# Design review: a minibinder for an LpdD-like chaperone-like domain-containing protein

Target, an LpdD-like chaperone-like domain-containing protein from Bacillota: MKYSKTIAGITIEICEKAIGEDLVLTLSGGEKPHIGCVVQAVPRPSLSGDGTISVTSSVINLTGHKDEFLCRRLAENRCRETGKVVVCTGGVHMDHITGEQIEELLKNIDRMMTE

Starting binder, 66 residues: DNDFELVYILIEDGYLFHFVVVDGILYVRIFSLKTGKLLEFKEIKISSEKQAYKIMDKFIKKYLNQ

Computed backbone of the complex, before any changes:
């Protein structure tokens, strides 16, 4: 499945593929798409014991903290929504990206996969 | 927050940054990839994900902000 949206003036593309019961996501966007991180999100019962799903995340990061936040946000939220193991890799690159653009990306990227 | 669990690996500029968060403790291990030498070995109590990332960023900047 492929999702595409422009957020904060940046076009973001997410592709989702199933591998058995697990999901692989690719995240790309911006002027110079690249792979900046790999995130694996694994579901587990919350330590609070309230029956909700929590996530244990593993991150391999190459370039920037902002890129892994996006991949991590996607992988963790999709893991929480589906109860499946999720791997997300990729990144978003824009020269001179502002803190406000990053914050808007983080707020809105979750909703890309609900449409 | 004891429910926050993370394994975080960053390899950059000849360093391996290895962070683990479990049970409200941030475990810091940093290695030189040129020598294999352990440069940091810390266990730091944390109260939130935000605090953990602030501490991690400080360690990363210590070695990469040159």

The site centred on an exposed target strand running from Ser54 to Asn61. The binder's first strand paired with it, extending the sheet through backbone hydrogen bonds from Val7 and Ile9. At one end, binder Asp3 and Glu5 formed salt bridges with target Arg44. Alongside, binder Tyr8, Glu49 and Tyr53 met the target helix carrying Glu68, Phe69 and Arg72.

Nothing was tested in the laboratory, so all structures and changes in binding are computed predictions. Every substitution was made in the binder, on the current lead, beginning with the starting sequence.

## Candidate 1

Leucine 6 was changed to asparagine and tyrosine 53 to phenylalanine. Leu6, in the pairing strand, had rested against target Ser57, while the helical Tyr53 contacted target Phe69 and hydrogen-bonded to Arg72. Predicted affinity decreased, and the starting design remained the lead. No reliable binding pose emerged. Asparagine may have weakened the strand, and phenylalanine lacks tyrosine's hydrogen-bonding hydroxyl.

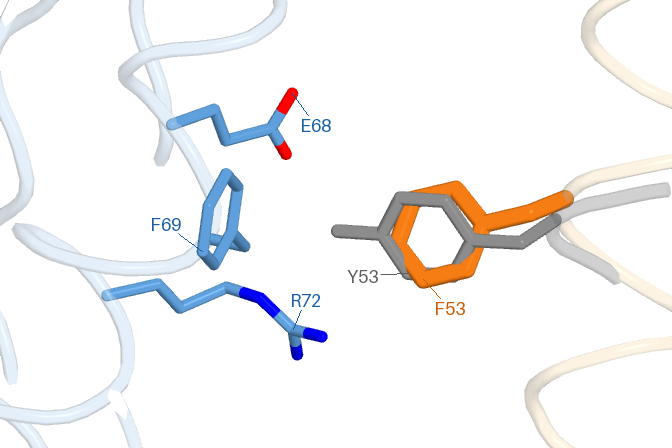
Tyrosine 53 to phenylalanine near target Glu68, Phe69 and Arg72, with the old side chain gray, the new one orange and target residues blue. Throughout, dashed lines are the polar contacts of just the one model drawn; the text goes by what most predictions agree on, which may be fewer bonds.

## Candidate 2

This candidate combined valine 7 to asparagine with tyrosine 63 to tryptophan. Val7 had paired with the backbone of target Ser57 and Val59 and touched Ser58; Tyr63 had no lasting target contact. Predicted affinity increased, making this the current lead. Asn7 kept valine's contacts, Trp63 stayed clear, and binder Glu5 gained a backbone bond to target Ser57. The longer pairing may have helped, though neither substitution could be credited alone.

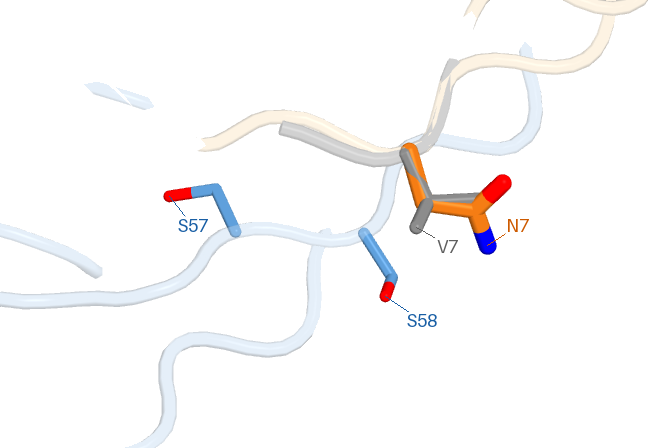
Valine 7 to asparagine beside target Ser57 and Ser58.

## Candidate 3

Leucine 6, against target Ser57, became glutamate, and glutamate 12, which grazed target Thr63 and Gly64, became aspartate. A large decrease in predicted affinity ruled the pair out. The complex could not be placed with confidence, perhaps because a charge was poorly accommodated where leucine had packed.

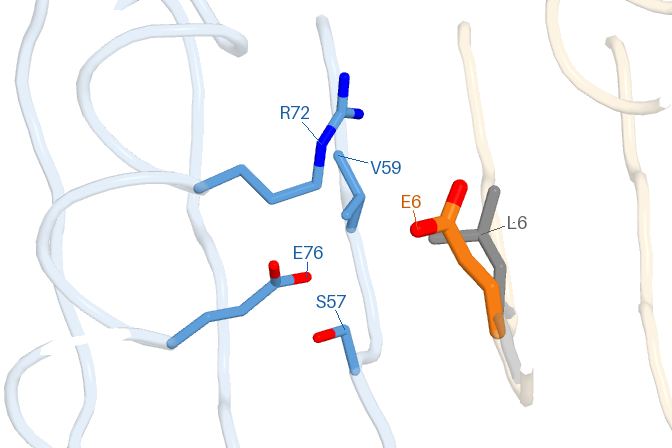
Leucine 6 to glutamate with target Ser57, Val59, Arg72 and Glu76.

## Candidate 4

The substitutions were leucine 10 to glutamate, aspartate 13 to lysine and arginine 29 to serine. Only Leu10 had steadily touched the target, at Asn61, Leu62 and Thr63. Predicted affinity decreased, so none was kept. With the pose uncertain, lost leucine packing could not be separated from altered charges elsewhere.

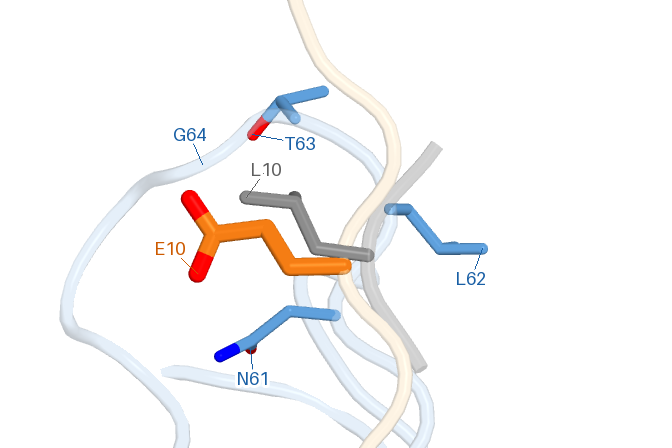
Leucine 10 to glutamate near target Asn61, Leu62, Thr63 and Gly64.

## Candidate 5

Leucine 10 to glutamate was joined by valine 22 to phenylalanine and phenylalanine 41 to tyrosine. Leu10 had covered target Asn61 to Thr63; the others lay in strands off the interface. Predicted affinity was essentially unchanged, and the lead stood. Glu10 only brushed target Asn61, and binder Tyr8 lost a hydrogen bond to target Glu68. Leucine's packing therefore looked dispensable, casting suspicion on the other substitutions in candidate 4.

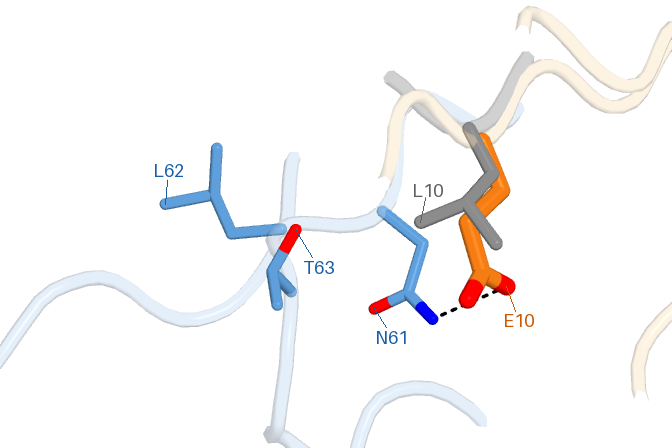
Leucine 10 to glutamate beside target Asn61, Leu62 and Thr63.

## Candidate 6

Glutamate 5 went to tyrosine and leucine 6 to alanine. Glu5 had salt-bridged target Arg44 and hydrogen-bonded to Thr56 and the Ser57 backbone, with Leu6 lying against Ser57. The candidate was dropped after predicted affinity decreased sharply. It had no dependable pose, plausibly because a charge pair and neighbouring hydrophobic bulk disappeared together.

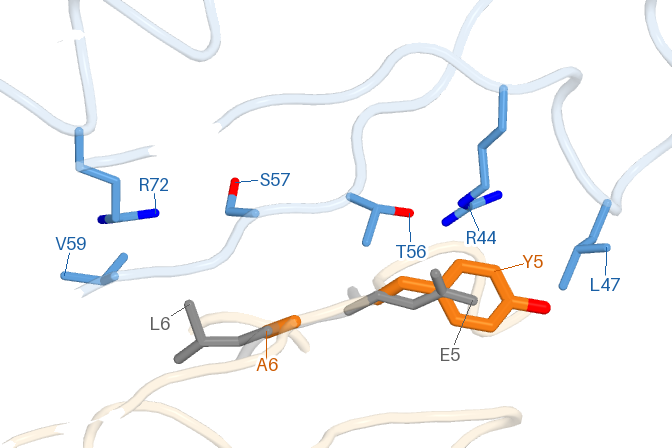
Glutamate 5 to tyrosine and leucine 6 to alanine, with target Arg44, Thr56 and Ser57 among the residues drawn.

## Candidate 7

Glutamate 5 to serine accompanied tyrosine 53 to tryptophan. Glu5 had engaged target Arg44, Thr56 and Ser57, and Tyr53 had hydrogen-bonded to target Arg72. Predicted affinity decreased, leaving the lead in place. The binding mode was unresolved, but serine cannot form a salt bridge and tryptophan cannot reproduce tyrosine's hydroxyl, so either could have contributed.

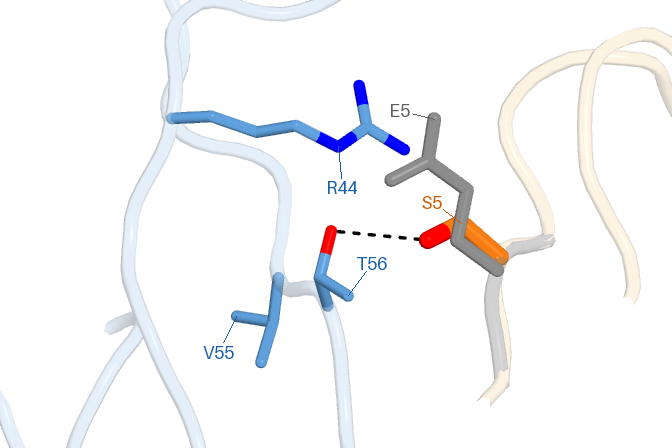
Glutamate 5 to serine near target Arg44, Val55 and Thr56.

## Candidate 8

Leucine 6, on target Ser57, was changed to isoleucine, and leucine 10, on target Asn61 to Thr63, to valine. Predicted affinity decreased greatly, and both were discarded. No convincing pose was found. These branched residues usually suit strands, so leucine's particular shape may have mattered, most likely at position 6 given candidate 5.

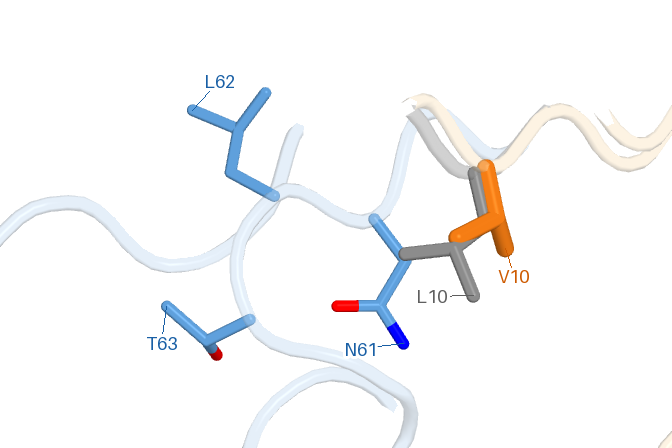
Leucine 10 to valine beside target Asn61, Leu62 and Thr63.

## Candidate 9

Asparagine 7 became glutamine and isoleucine 9 became asparagine. Their backbones had bonded to target Ser57, Val59 and Asn61, and Asn7 also touched Ser58. A decrease in predicted affinity left the lead unchanged. The pose became uncertain. Backbone bonds do not require a particular side chain, but losing strand-favoring isoleucine may have loosened the pairing.

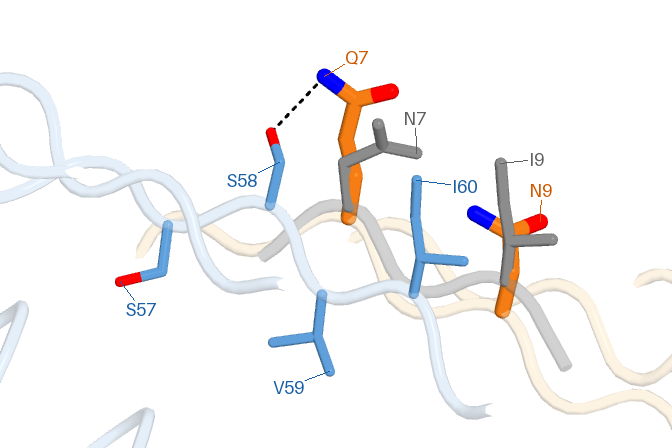
Asparagine 7 to glutamine and isoleucine 9 to asparagine along target Ser57, Ser58, Val59 and Ile60.

## Candidate 10

Glutamate 5, tyrosine 8 and glutamate 12 each went to aspartate. Glu5 had held target Arg44, Thr56 and Ser57; Tyr8 had touched target Val59 and hydrogen-bonded to Asn61 and Glu68; Glu12 had skimmed target Thr63 and Gly64. Predicted affinity decreased steeply, and the set was rejected. No pose was trustworthy. Aspartate favors strands poorly, and at position 8 it might also have repelled target Glu68.

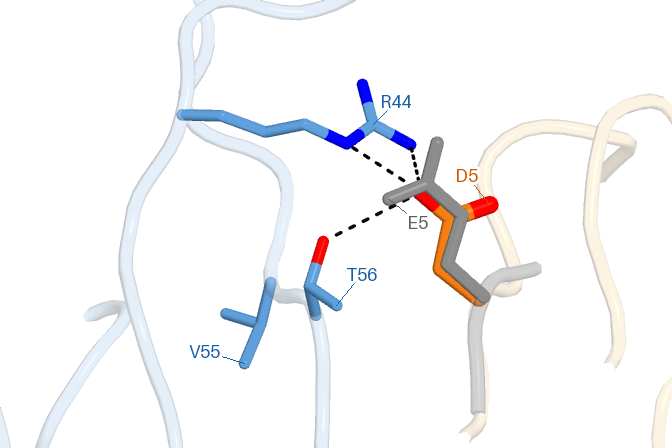
Glutamate 5 to aspartate near target Arg44, Val55 and Thr56.

## Candidate 11

Leucine 10 to glutamate was combined with aspartate 23 to leucine and phenylalanine 31 to tyrosine. Leu10 had lain across target Asn61 to Thr63, while the other two made no persistent contact. Predicted affinity increased, and all three entered the current lead. Glu10 packed against target Asn61, loop residue Leu23 grazed target Leu47, and Tyr31 remained apart. Binder Tyr8 lost its bond to target Glu68. Since Glu10 had appeared without a gain before, its partners were the likelier cause, though the contacts explained little.

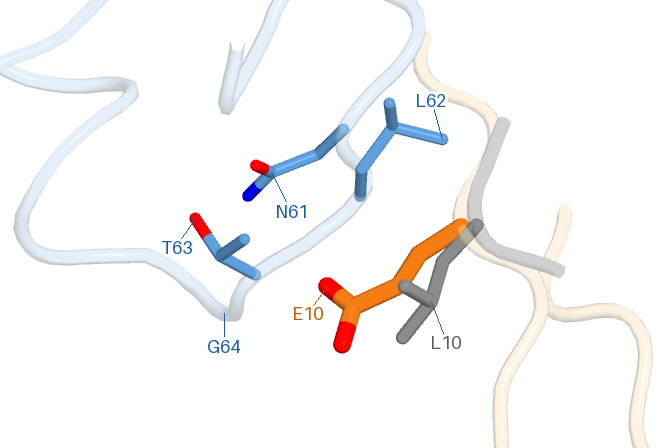
Leucine 10 to glutamate with target Asn61, Leu62, Thr63 and Gly64.

## Candidate 12

Glutamate 5 was shortened to aspartate and tyrosine 8 changed to glutamine. Glu5 had bound target Arg44, Thr56 and Ser57; Tyr8 had contacted target Val59, Asn61 and Glu68. The decrease in predicted affinity was large, so neither was retained. Asp5 preserved the salt bridge and Thr56 bond but lost the backbone bond to Ser57, and Gln8 touched only Val59. Keeping the charge apparently could not offset shorter pairing and a missing ring.

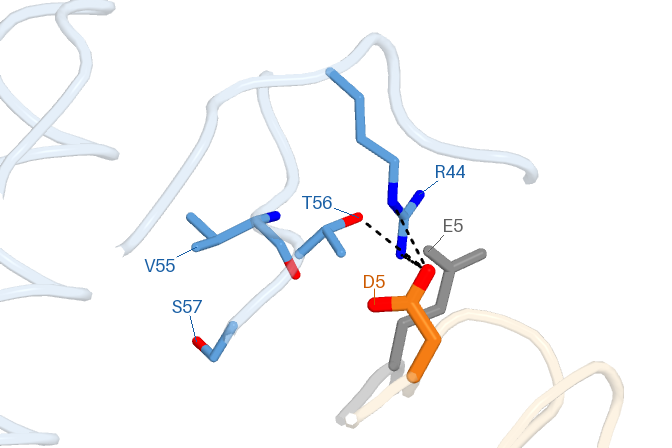
Glutamate 5 to aspartate beside target Arg44, Val55, Thr56 and Ser57.

## Candidate 13

Glutamate 12 went to threonine and leucine 16, in the second strand, to isoleucine. Neither steadily touched the target in the current lead. Predicted affinity increased markedly, and this became the new lead. Both positions stayed out of contact, yet binder Asn7 gained a hydrogen bond to target Ser58 and binder Tyr8 reached target His65. Binder Glu10 shifted from target Asn61 to Leu62, and binder Tyr53 lost packing against target Arg72. Threonine and isoleucine both favor strands, so they may have helped indirectly by firming the binder's sheet.

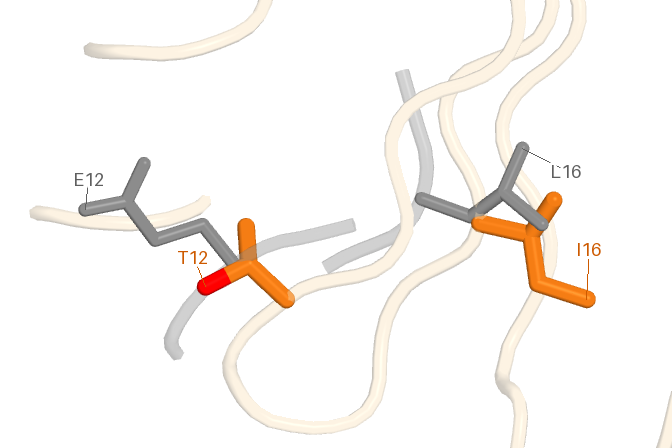
Glutamate 12 to threonine and leucine 16 to isoleucine, with no target residue close enough to draw.

## Candidate 14

Leucine 23 and tyrosine 53 each became methionine. Leu23 had brushed target Leu47, while Tyr53 now nestled against target His65, Glu68 and Phe69 and hydrogen-bonded to Glu68 and Arg72. Predicted affinity decreased, and the lead held. Met23 behaved like leucine, but Met53 scarcely reached Glu68 and Arg72, and binder Asn7 lost its bond to target Ser58. The missing ring and hydroxyl were the probable cause.

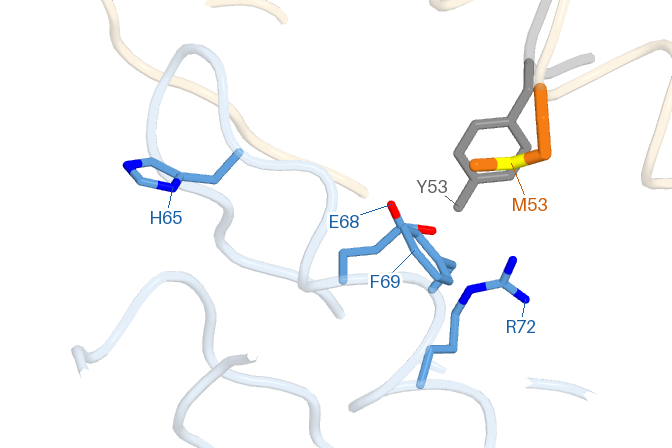
Tyrosine 53 to methionine near target His65, Glu68, Phe69 and Arg72.

## Candidate 15

Glutamate 5 to alanine was paired with glutamate 10 to asparagine. Glu5 had engaged target Arg44, Thr56 and Ser57, and Glu10 rested on target Leu62. Predicted affinity decreased heavily; neither was carried forward. Ala5 made only glancing contacts, while Asn10 hydrogen-bonded to target Thr63. Binder Asp3 lost packing on target Leu47, as did binder Tyr8 on target Asn61 and His65. Losing the glutamate 5 anchor probably outweighed the new bond.

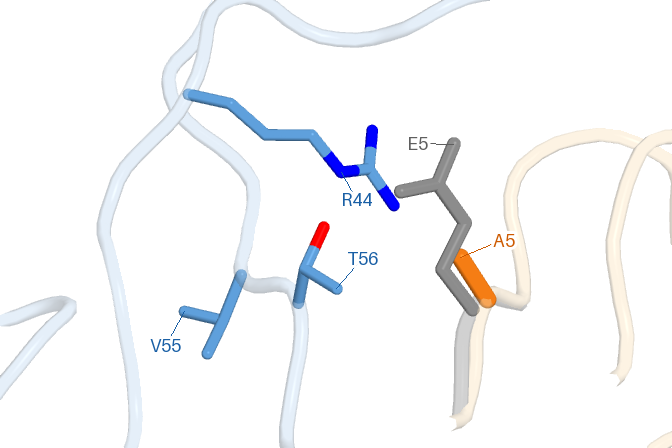
Glutamate 5 to alanine beside target Arg44, Val55 and Thr56.

## Candidate 16

The substitutions were leucine 6 to valine, tyrosine 8 to aspartate and leucine 23 to methionine. Leu6 had touched target Ser57, Tyr8 had spanned target Val59, Asn61, His65 and Glu68, and Leu23 had grazed target Leu47. A sharp decrease in predicted affinity excluded them. No clear pose survived, probably because the pairing strand lost bulk at two positions and gained a charge near target Glu68.

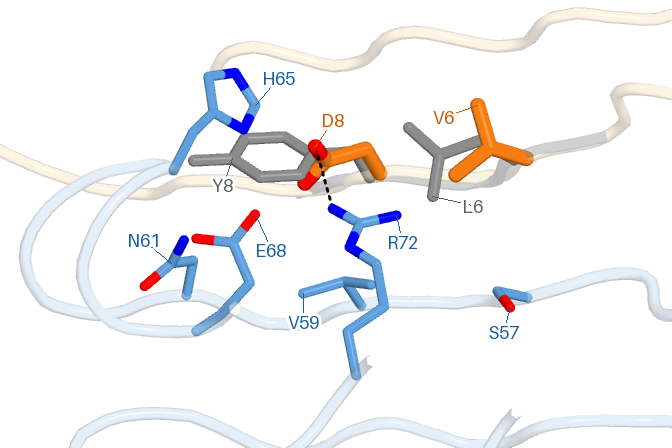
Tyrosine 8 to aspartate and leucine 6 to valine, with target Ser57, Val59, Asn61, His65, Glu68 and Arg72.

## Candidate 17

Phenylalanine 4 went to tyrosine, glutamate 49 to aspartate and tyrosine 53 to leucine. Phe4 had skimmed target Arg44 and Arg72, Glu49 had salt-bridged Arg72, and Tyr53 had engaged the target from His65 to Arg72. Predicted affinity decreased substantially, and the lead was kept. Tyr4 still grazed Arg44 and Asp49 retained the salt bridge, but Leu53 hardly touched Arg72. Binder residues 7, 8 and 10 also lost contacts, suggesting that Tyr53 had helped seat the strand.

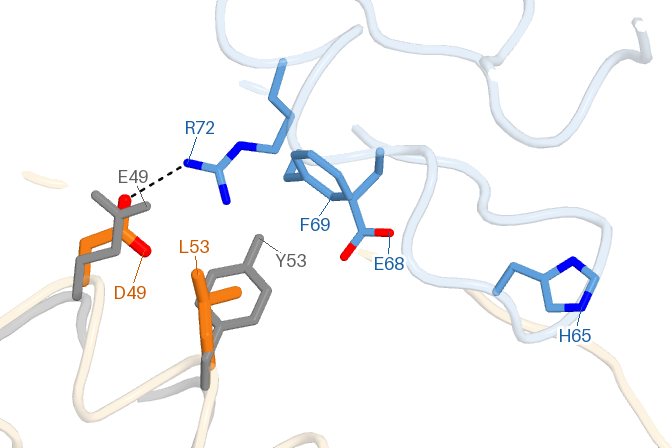
Tyrosine 53 to leucine and glutamate 49 to aspartate facing target His65, Glu68, Phe69 and Arg72.

## Candidate 18

Glutamate 49 became phenylalanine and tyrosine 53 became isoleucine. Both had bonded to target Arg72, with Tyr53 also contacting target His65, Glu68 and Phe69. Predicted affinity decreased by a wide margin, and the pair was set aside. The pose was unreliable, consistent with stripping both polar partners from the arginine.

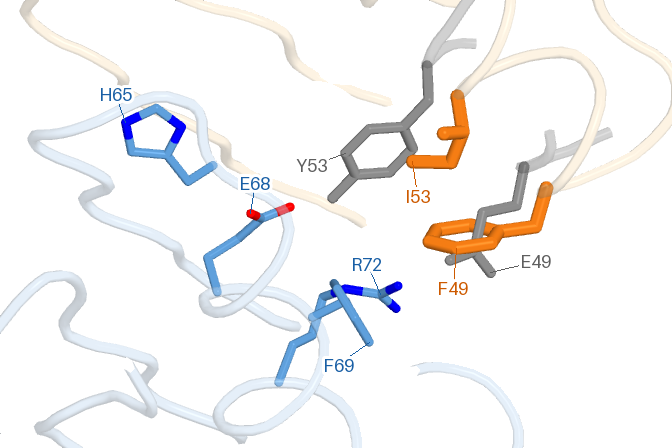
Tyrosine 53 to isoleucine and glutamate 49 to phenylalanine near target His65, Glu68, Phe69 and Arg72.

## The final design

Candidate 13 was best overall, with a confidently modelled interface and far higher predicted affinity than the start. It carried Asn7, Glu10, Thr12, Ile16, Leu23, Tyr31 and Trp63.

Final binder: DNDFELNYIEITDGYIFHFVVVLGILYVRIYSLKTGKLLEFKEIKISSEKQAYKIMDKFIKKWLNQ

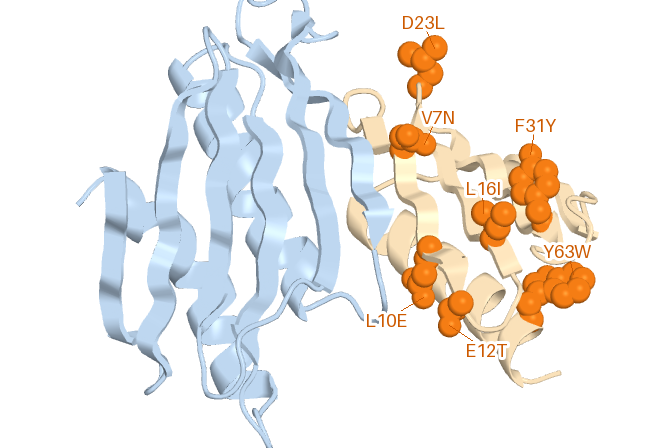
The final complex, with the target pale blue, the binder pale orange and side chains differing from the start as orange spheres.

## What this target wants

The predictions favored a binder strand paired through positions 5, 7 and 9 with target Ser57, Val59 and Asn61. They favored acidic Asp3 and full-length Glu5 against target Arg44, leucine at 6, a small side chain such as asparagine at 7 beside target Ser58, and isoleucine at 9. Against the target helix, they favored tyrosines at 8 and 53 for combined packing and hydrogen bonding, with an acid at 49 facing target Arg72. Binder Asp57 also bonded to target His65 but, like Asp3, was never varied.

Position 10 tolerated glutamate, and strand-favoring residues at 12 and 16 accompanied the largest predicted gain. The predictions argued against replacing Glu5, Leu6, Tyr8 or Tyr53, even conservatively. Every candidate that did so decreased predicted affinity, although none isolated a single substitution.